Substitutions in a nanobody directed at an SCP2 domain-containing protein

The target, an SCP2 domain-containing protein, has the sequence: MGQATEQFFAALPRRAPAVLRGPTDGTLQIDLTTGNRTEHWYVELAPGSAQVSREQRPAEATFTVGADLFEELADGRESALAAVFRNEATLSGNVLLFLLFRRFFPDPPGTRDPREVAREVVREQAGRSE

The starting binder, a 117-residue nanobody (VHH), has the sequence: QLQLVESGGGLVQAGGSMRLSCAASGSVANYLVGWHRQAPGKQRELVAAIVNGGLLYDDSVKGRFTISRDNTKNTVYLQMNSLKVEDTAVYYCARSERKLNWNWAYWGQGTQVTVSS

This is the structural model for those sequences.
């Protein structure tokens, strides 16, 4: 598959401690389609841990997307959530696992909600009070 | 069967605001609830969704629309600001069959929103 895709999955274990800071665990299947072929990526998420394999196993959530589009997600050129909203990708199963997993994708330019940014500033100001 | 009834639609000028309500005959707490819309001649599309831990928006409405939920009234709202002519559509409320699951099992009948220039 594409270089950005391979690098994305290879980096998940190293990035997991920073991305997966909560108590949530679960399993996610990523299916990358090219014509009639499907590549399977299996991800086990746990606090501070992401383990990746090429096995095909039952998972609590499944994200199905074209391989070319996934390359764009991995590069931060497209949004995974936007792809689901436009029916360019398919999500099934536990939605919270997908919301957690998508934190691994780079943010496309201008994707942050201004109200979320404002809430983050308020929390940081409160956290700086000693 | 769970019933969903949308209200609040109507005619509004571009740049204006409108709030849609979705009254459910049962619980909306911890379910995936979403607002979809269908413009004339187009396919129905998801606009905004709410689930425990997340508010989700299509890029075309982000920053203009706000989805919210009142669990005590079993009602979900869509606040629409800075409306554009391209927001003209029938708006539908939908809820998942199971909590925290990405599926649209129950649908309302829709409310028309018309944005005039």
């Amino acid at each position: 598959m594409g270089q950005a895709t391979e690098q994305f999955f290879a980096a998940l274990p190293r990035r997991a401690p920073a991305v997966l800071r909560g108590p949530t665990d679960g399993t996610l299947q990523i299916d990358l389609t090219t014509g009639n072929r499907t590549e399977h990526w299996y991800v086990e998420l746990a606090p501070g841990s992401a383990q990746v394999s090429r096995e095909q196993r039952p998972a609590e959530a499944t994200f199905t997307v074209g391989a070319d589009l996934f390359e764009e997600l991995a590069d931060g050129r497209e949004s995974a959530l936007a792809a689901v909203f436009r029916n360019e990708a398919t999500l099934s199963g536990n939605v919270l696992l997908f919301l957690l997993f998508r934190r691994f994708f780079p943010d496309p330019p201008g994707t942050r909600d201004p109200r979320e940014v404002a809430r983050e500033v308020v929390r940081e100001q409160a956290g700086r009070s000693e | 069967q769970l019933q969903l009834v949308e209200s609040g639609g109507g005619l509004v000028q571009a740049g204006g605001s409108m709030r849609l309500s979705c009254a459910a005959s049962g619980s909306v707490a911890n379910y995936l609830v979403g607002w979809h819309r269908q413009a004339p001649g187009k396919q129905r599309e998801l606009v905004a969704a709410i689930v425990n831990g997340g508010l989700l928006y299509d890029d075309s409405v982000k920053g203009r629309f706000t989805i919210s939920r009142d669990n005590t009234k079993n009602t979900v709202y869509l606040q629409m600001n800075s409306l554009k002519v391209e927001d003209t559509a029938v708006y539908y409320c939908a809820r998942s069959e199971r909590k925290l699951n990405w599926n649209w099992a129950y649908w309302g009948q829709g409310t028309q929103v018309t944005v005039s220039s």

The site is a largely hydrophobic surface formed by target helix residues L81, V84, F85, V95, L96 and L99, together with strand residue L91 and loop residue G93. From the binder's CDR2, V51 rests on target V95, L56 on L81, F85 and L99, and D58 on F85, which framework residue L46 also meets. From CDR3, L100, N101 and W102 lie along the target segment from L91 to L96, forming backbone hydrogen bonds with V95 and G93. Numbering is sequential along each chain and follows no antibody scheme. All structures and binding changes described here are computational predictions, not experimental observations.

The first mutant changes A to S at position 29 in CDR1, where the alanine has no lasting contact with the target. With this substitution, the binder is predicted to be an essentially unchanged partner. The serine makes no lasting contact either, so its added hydroxyl probably has nothing to engage. The starting sequence remains the working design, the one on which each mutant is built and against which it is judged.

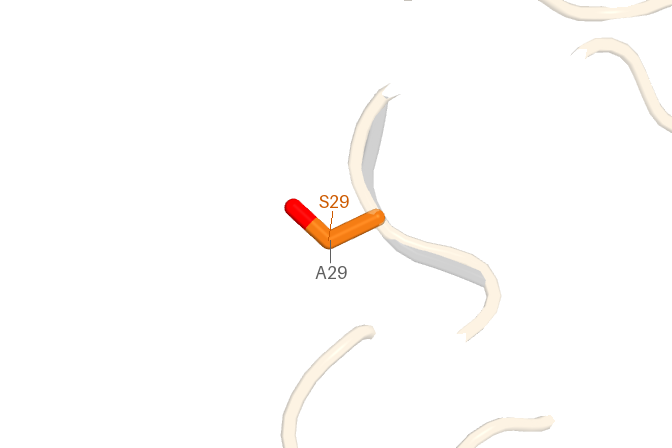
A to S at position 29, with the old binder laid onto the new pose, the old side chain gray and the new one orange; target residues, otherwise blue, are too distant to appear. Throughout, dashed lines are the polar contacts of just the one model drawn; the text goes by what most predictions agree on, which may be fewer bonds.

The next substitution is Y to L at position 57 in CDR2, where the tyrosine only grazes target F85. The predicted effect on binding is no appreciable change. Leucine grazes F85 in the same way, while the pose shifts and binder R44 gains a backbone hydrogen bond to target N87. The aromatic ring appears dispensable here, but removing it offers no advantage, and Y57 stays.

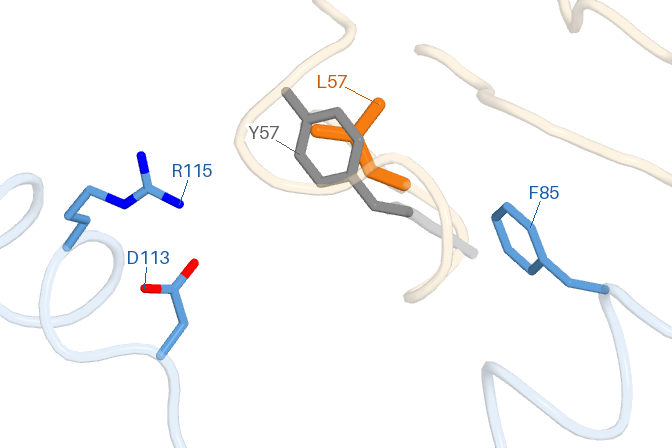
Y to L at position 57, with target F85, D113 and R115.

In CDR3, N to D at position 103 replaces an asparagine that does not consistently touch the target. Compared with the working design, this mutant produces tighter predicted binding, and D103 is carried forward. The aspartate also lacks a steady partner, although the binder settles differently. The added negative charge might act on loop shape or over a distance, but the contacts do not explain the gain.

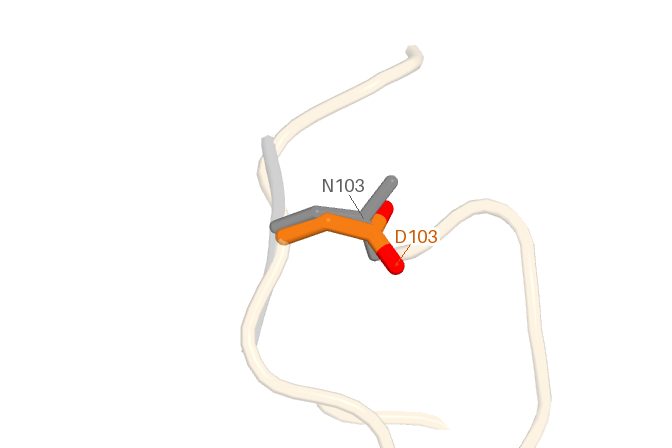
N to D at position 103, with no target residue near enough to be drawn.

Y to E at position 57 puts an acid in place of a tyrosine that now brushes target L81 and F85. The target is predicted to find this mutant a looser partner. The glutamate brushes only F85, and in the shifted pose binder L46 gains a backbone hydrogen bond with F85 while binder L100 loses its packing against target L96. Since leucine is tolerated here, the likely difficulty is a charge at the edge of a hydrophobic patch.

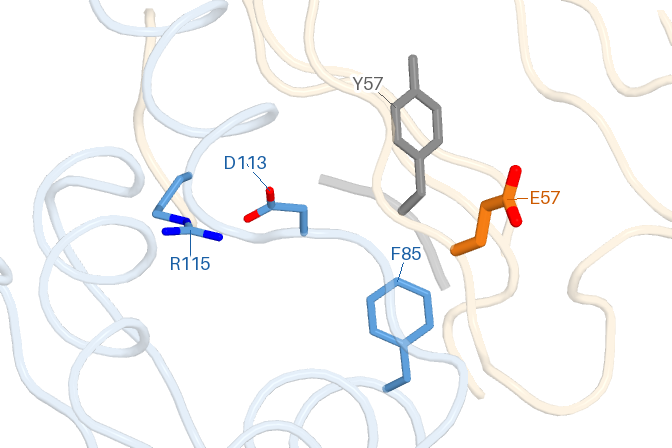
Y to E at position 57, with target F85, D113 and R115.

N to L at position 101 alters the CDR3 residue that lies against target G93. The binding prediction is a large loss. The mutant cannot be placed reliably on the target, so its contacts are unknown. Because the neighbours on both sides make backbone hydrogen bonds to the target, asparagine may support a local conformation or close fit that leucine cannot reproduce.

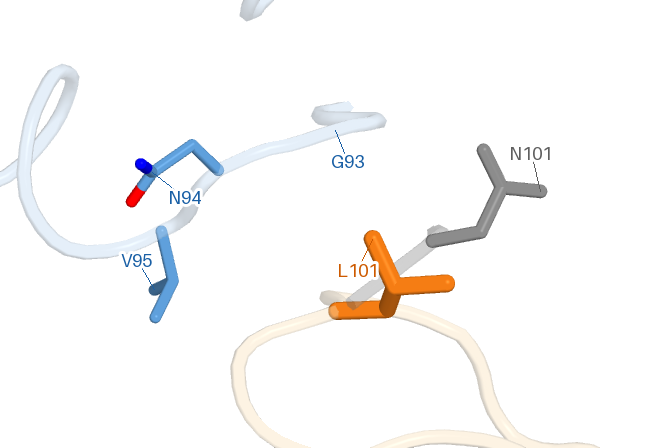
N to L at position 101, with target G93, N94 and V95.

One residue earlier, L to Y at position 100 replaces a leucine that packs against target L96 and shares a backbone hydrogen bond with V95. Relative to the working design, the substitution gives tighter modelled binding, and Y100 is retained alongside D103. Tyrosine keeps both interactions in an adjusted pose. Its broad, flat ring plausibly covers L96 better than the leucine does.

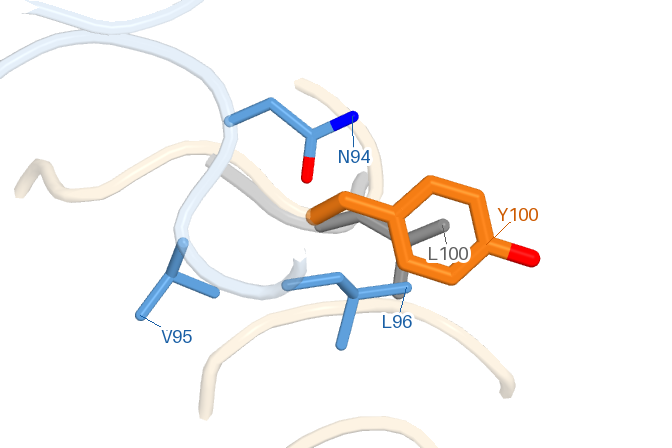
L to Y at position 100, with target N94, V95 and L96.

Y to G at position 100 then removes the side chain that rests on target L96. Built into the binder, this change is expected to make it a much looser partner. The backbone hydrogen bond with V95 survives, but the pose moves, and L96 loses contact with both this residue and binder V51. The backbone bond alone thus seems insufficient, and the flexibility of glycine may add to the cost.

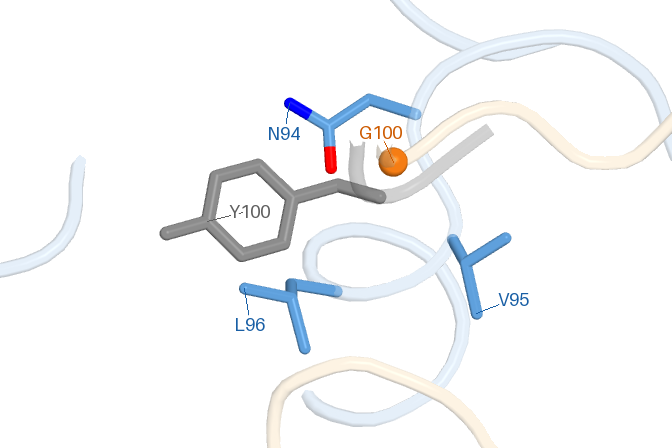
Y to G at position 100, with target N94, V95 and L96.

Y to K at position 100 exchanges the same ring over target L96 for a long, positively charged side chain. The computed result is a large loss of binding. Lysine nonetheless keeps the L96 packing and the V95 backbone bond, and binder R44 gains a backbone hydrogen bond to target N87, so the contacts alone do not account for the loss. A flexible, charged chain is probably a poor cover for a hydrophobic residue even when it reaches it.

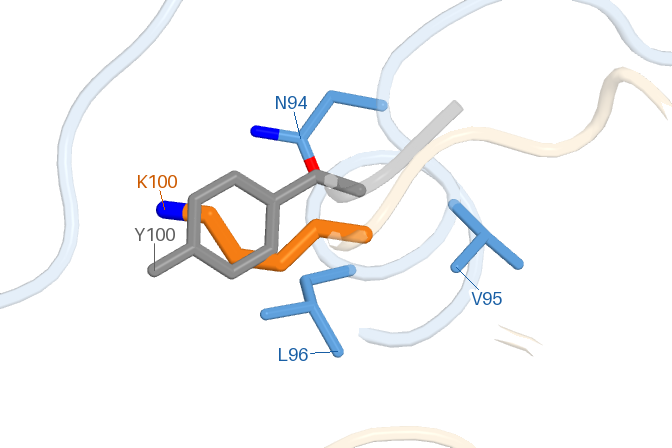
Y to K at position 100, with target N94, V95 and L96.

Back in CDR2, L to Y at position 56 changes the leucine that sits among target L81, F85 and L99. Set against the working design, the mutant shows far weaker predicted binding. No dependable bound arrangement emerges. A likely reading is that the space among these hydrophobic residues fits leucine but cannot accommodate a longer, rigid ring ending in a hydroxyl.

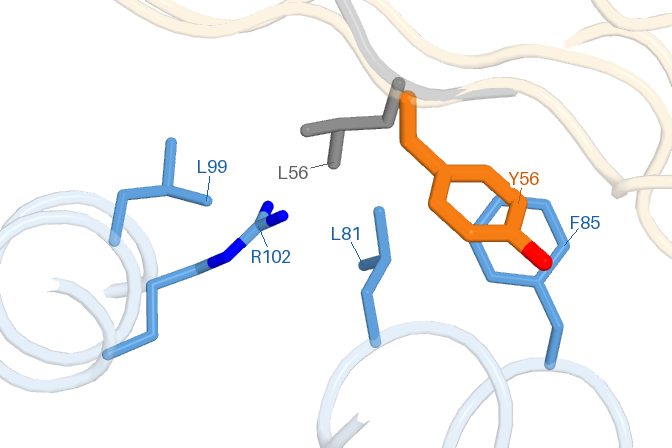
L to Y at position 56, with the mutant laid onto the earlier design's pose beside target L81, F85, L99 and R102.

Y to I at position 57 places a branched aliphatic residue where tyrosine lightly touches target L81 and F85. The target is predicted to hold this mutant about as well as the working design, which keeps Y57. Isoleucine makes the same light contacts, though the pose shifts and binder V51 slips off target L96. This peripheral position apparently accepts different hydrophobic shapes more readily than it accepts glutamate.

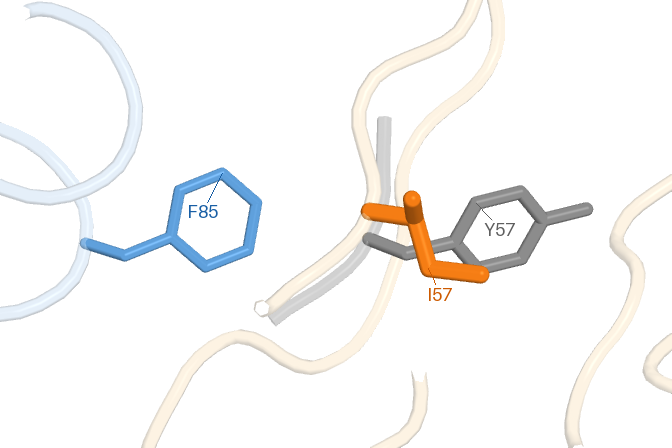
Y to I at position 57, with target F85.

D to F at position 58 replaces the CDR2 aspartate that leans on target F85. The prediction for binding is a large loss. Phenylalanine packs against both F85 and R86, so touching more of the target does not in itself help. One possible reason is that a small acid suits the neighbourhood of the positively charged R86, whereas the ring removes that charge complementarity and adds bulk.

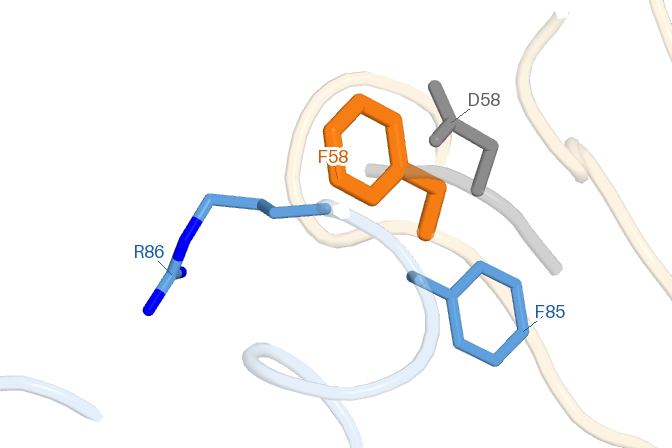
D to F at position 58, with target F85 and R86.

L to N at position 56 swaps the leucine contacting target L81, F85 and L99 for a polar residue of similar size. In comparison with the working design, this yields much looser computed binding. As with tyrosine here, the binder's placement is too uncertain to assign contacts. Burying an amide among nonpolar side chains is probably costly, and the two mutants together suggest that both size and hydrophobicity matter.

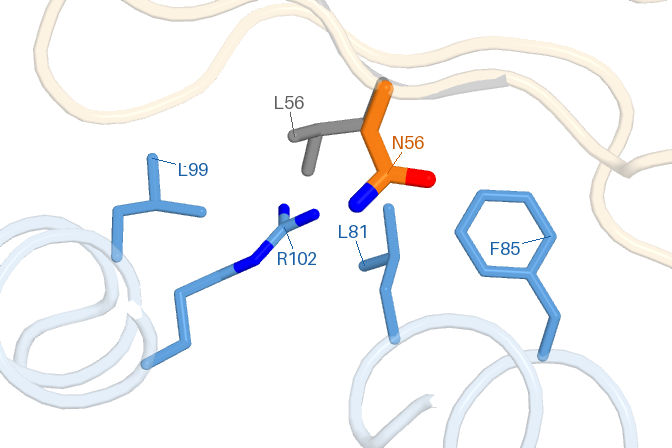
L to N at position 56, with the mutant laid onto the earlier design's pose beside target L81, F85, L99 and R102.

N to H at position 52 alters a CDR2 asparagine in marginal contact with target L96. With histidine in place, the binder is predicted to be a looser partner. The contact with L96 remains marginal and the pose shifts. The larger ring may disturb the CDR2 turn, but the contacts offer no clear explanation.

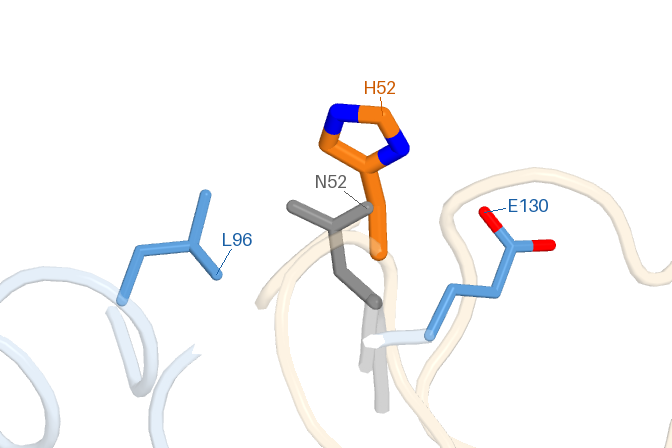
N to H at position 52, with target L96 and E130.

V to W at position 51 enlarges the CDR2 residue that packs against target V95 and L96. The modelled outcome is a large loss of binding. Tryptophan meets L96 and L99 instead, and in the altered pose binder L32 comes against V95. The indole seems too big for the valine's place and probably pushes the binder into a less favorable fit.

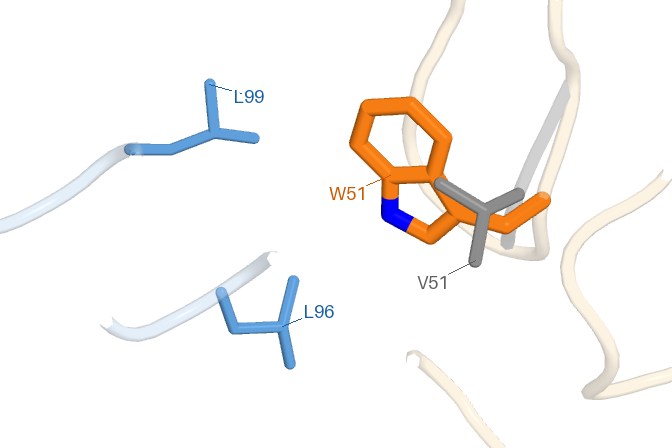
V to W at position 51, with the old binder laid onto the new pose and target L96 and L99 drawn.

Y to I at position 100 substitutes a compact, branched side chain for the tyrosine that covers target L96 and bonds through its backbone to V95. Compared with the working design, it produces weaker predicted binding. Isoleucine preserves both interactions, but the pose changes and binder V51 no longer packs against L96. The penalty is smaller than for glycine or lysine, consistent with a position that needs hydrophobic surface and prefers the ring to either aliphatic residue.

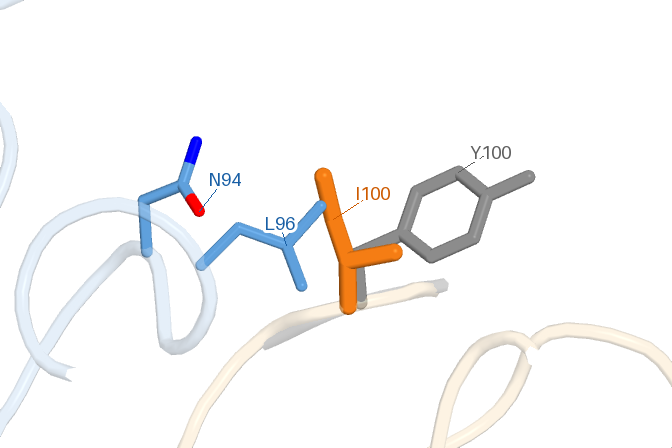
Y to I at position 100, with the old binder laid onto the new pose and target N94 and L96 drawn.

G to Y at position 54 adds a side chain to a CDR2 residue with no persistent target contact. The target is predicted to find this mutant a tighter partner, and Y54 enters the working design. In a shifted pose, the tyrosine packs against target L96, L99, E120 and R123 and forms a hydrogen bond to the backbone of E120. The gain likely comes from bridging the hydrophobic patch and an adjoining helix, a role suited to a ring with a polar tip.

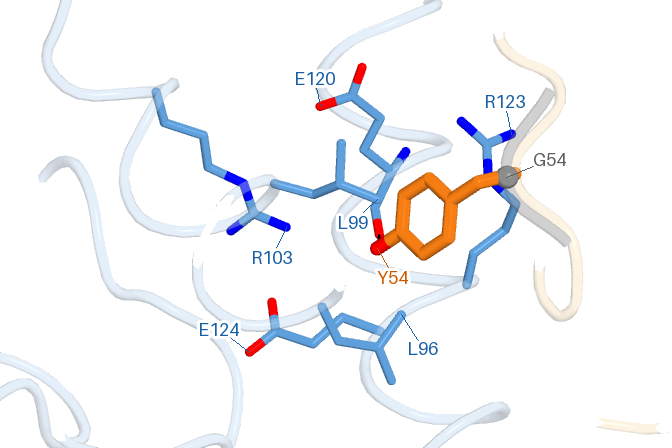
G to Y at position 54, with the old binder laid onto the new pose and target L96, L99, R103, E120, R123 and E124 drawn.

The best design overall combines N to D at position 103, L to Y at position 100 and G to Y at position 54. It is predicted to bind far better than the starting nanobody, and its interface is modelled with confidence. Its sequence is: QLQLVESGGGLVQAGGSMRLSCAASGSVANYLVGWHRQAPGKQRELVAAIVNGYLLYDDSVKGRFTISRDNTKNTVYLQMNSLKVEDTAVYYCARSERKYNWDWAYWGQGTQVTVSS

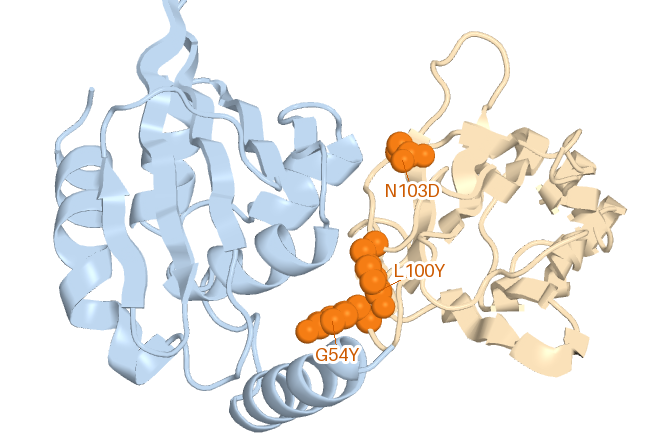
The whole final complex, with the target pale blue, the binder pale orange and the side chains that differ from the start as orange spheres.

The predictions favor a binder that covers this target's hydrophobic surface with side chains matched to the available space. In CDR2, that means a compact valine at 51 against target V95 and L96, a leucine at 56 among L81, F85 and L99, and a tyrosine at 54 reaching E120 and R123. In CDR3, they favor tyrosine at 100 over target L96 and asparagine at 101 against G93. Binder W102, which is not varied here, packs against target V84, L91 and V95 and makes the backbone bond with G93.

Around this core, binder L46 rests on target F85, binder N30 meets target E130, and binder D59 forms a salt bridge with target R86. The predictions prefer aspartate at 58 and, for reasons the contacts leave open, at 103, while accepting serine at 29 and leucine or isoleucine at 57. They argue against aromatic bulk at 51, 56 or 58, a polar amide at 56, glutamate at 57, histidine at 52, leucine at 101, and replacing the ring at 100, above all with glycine or lysine.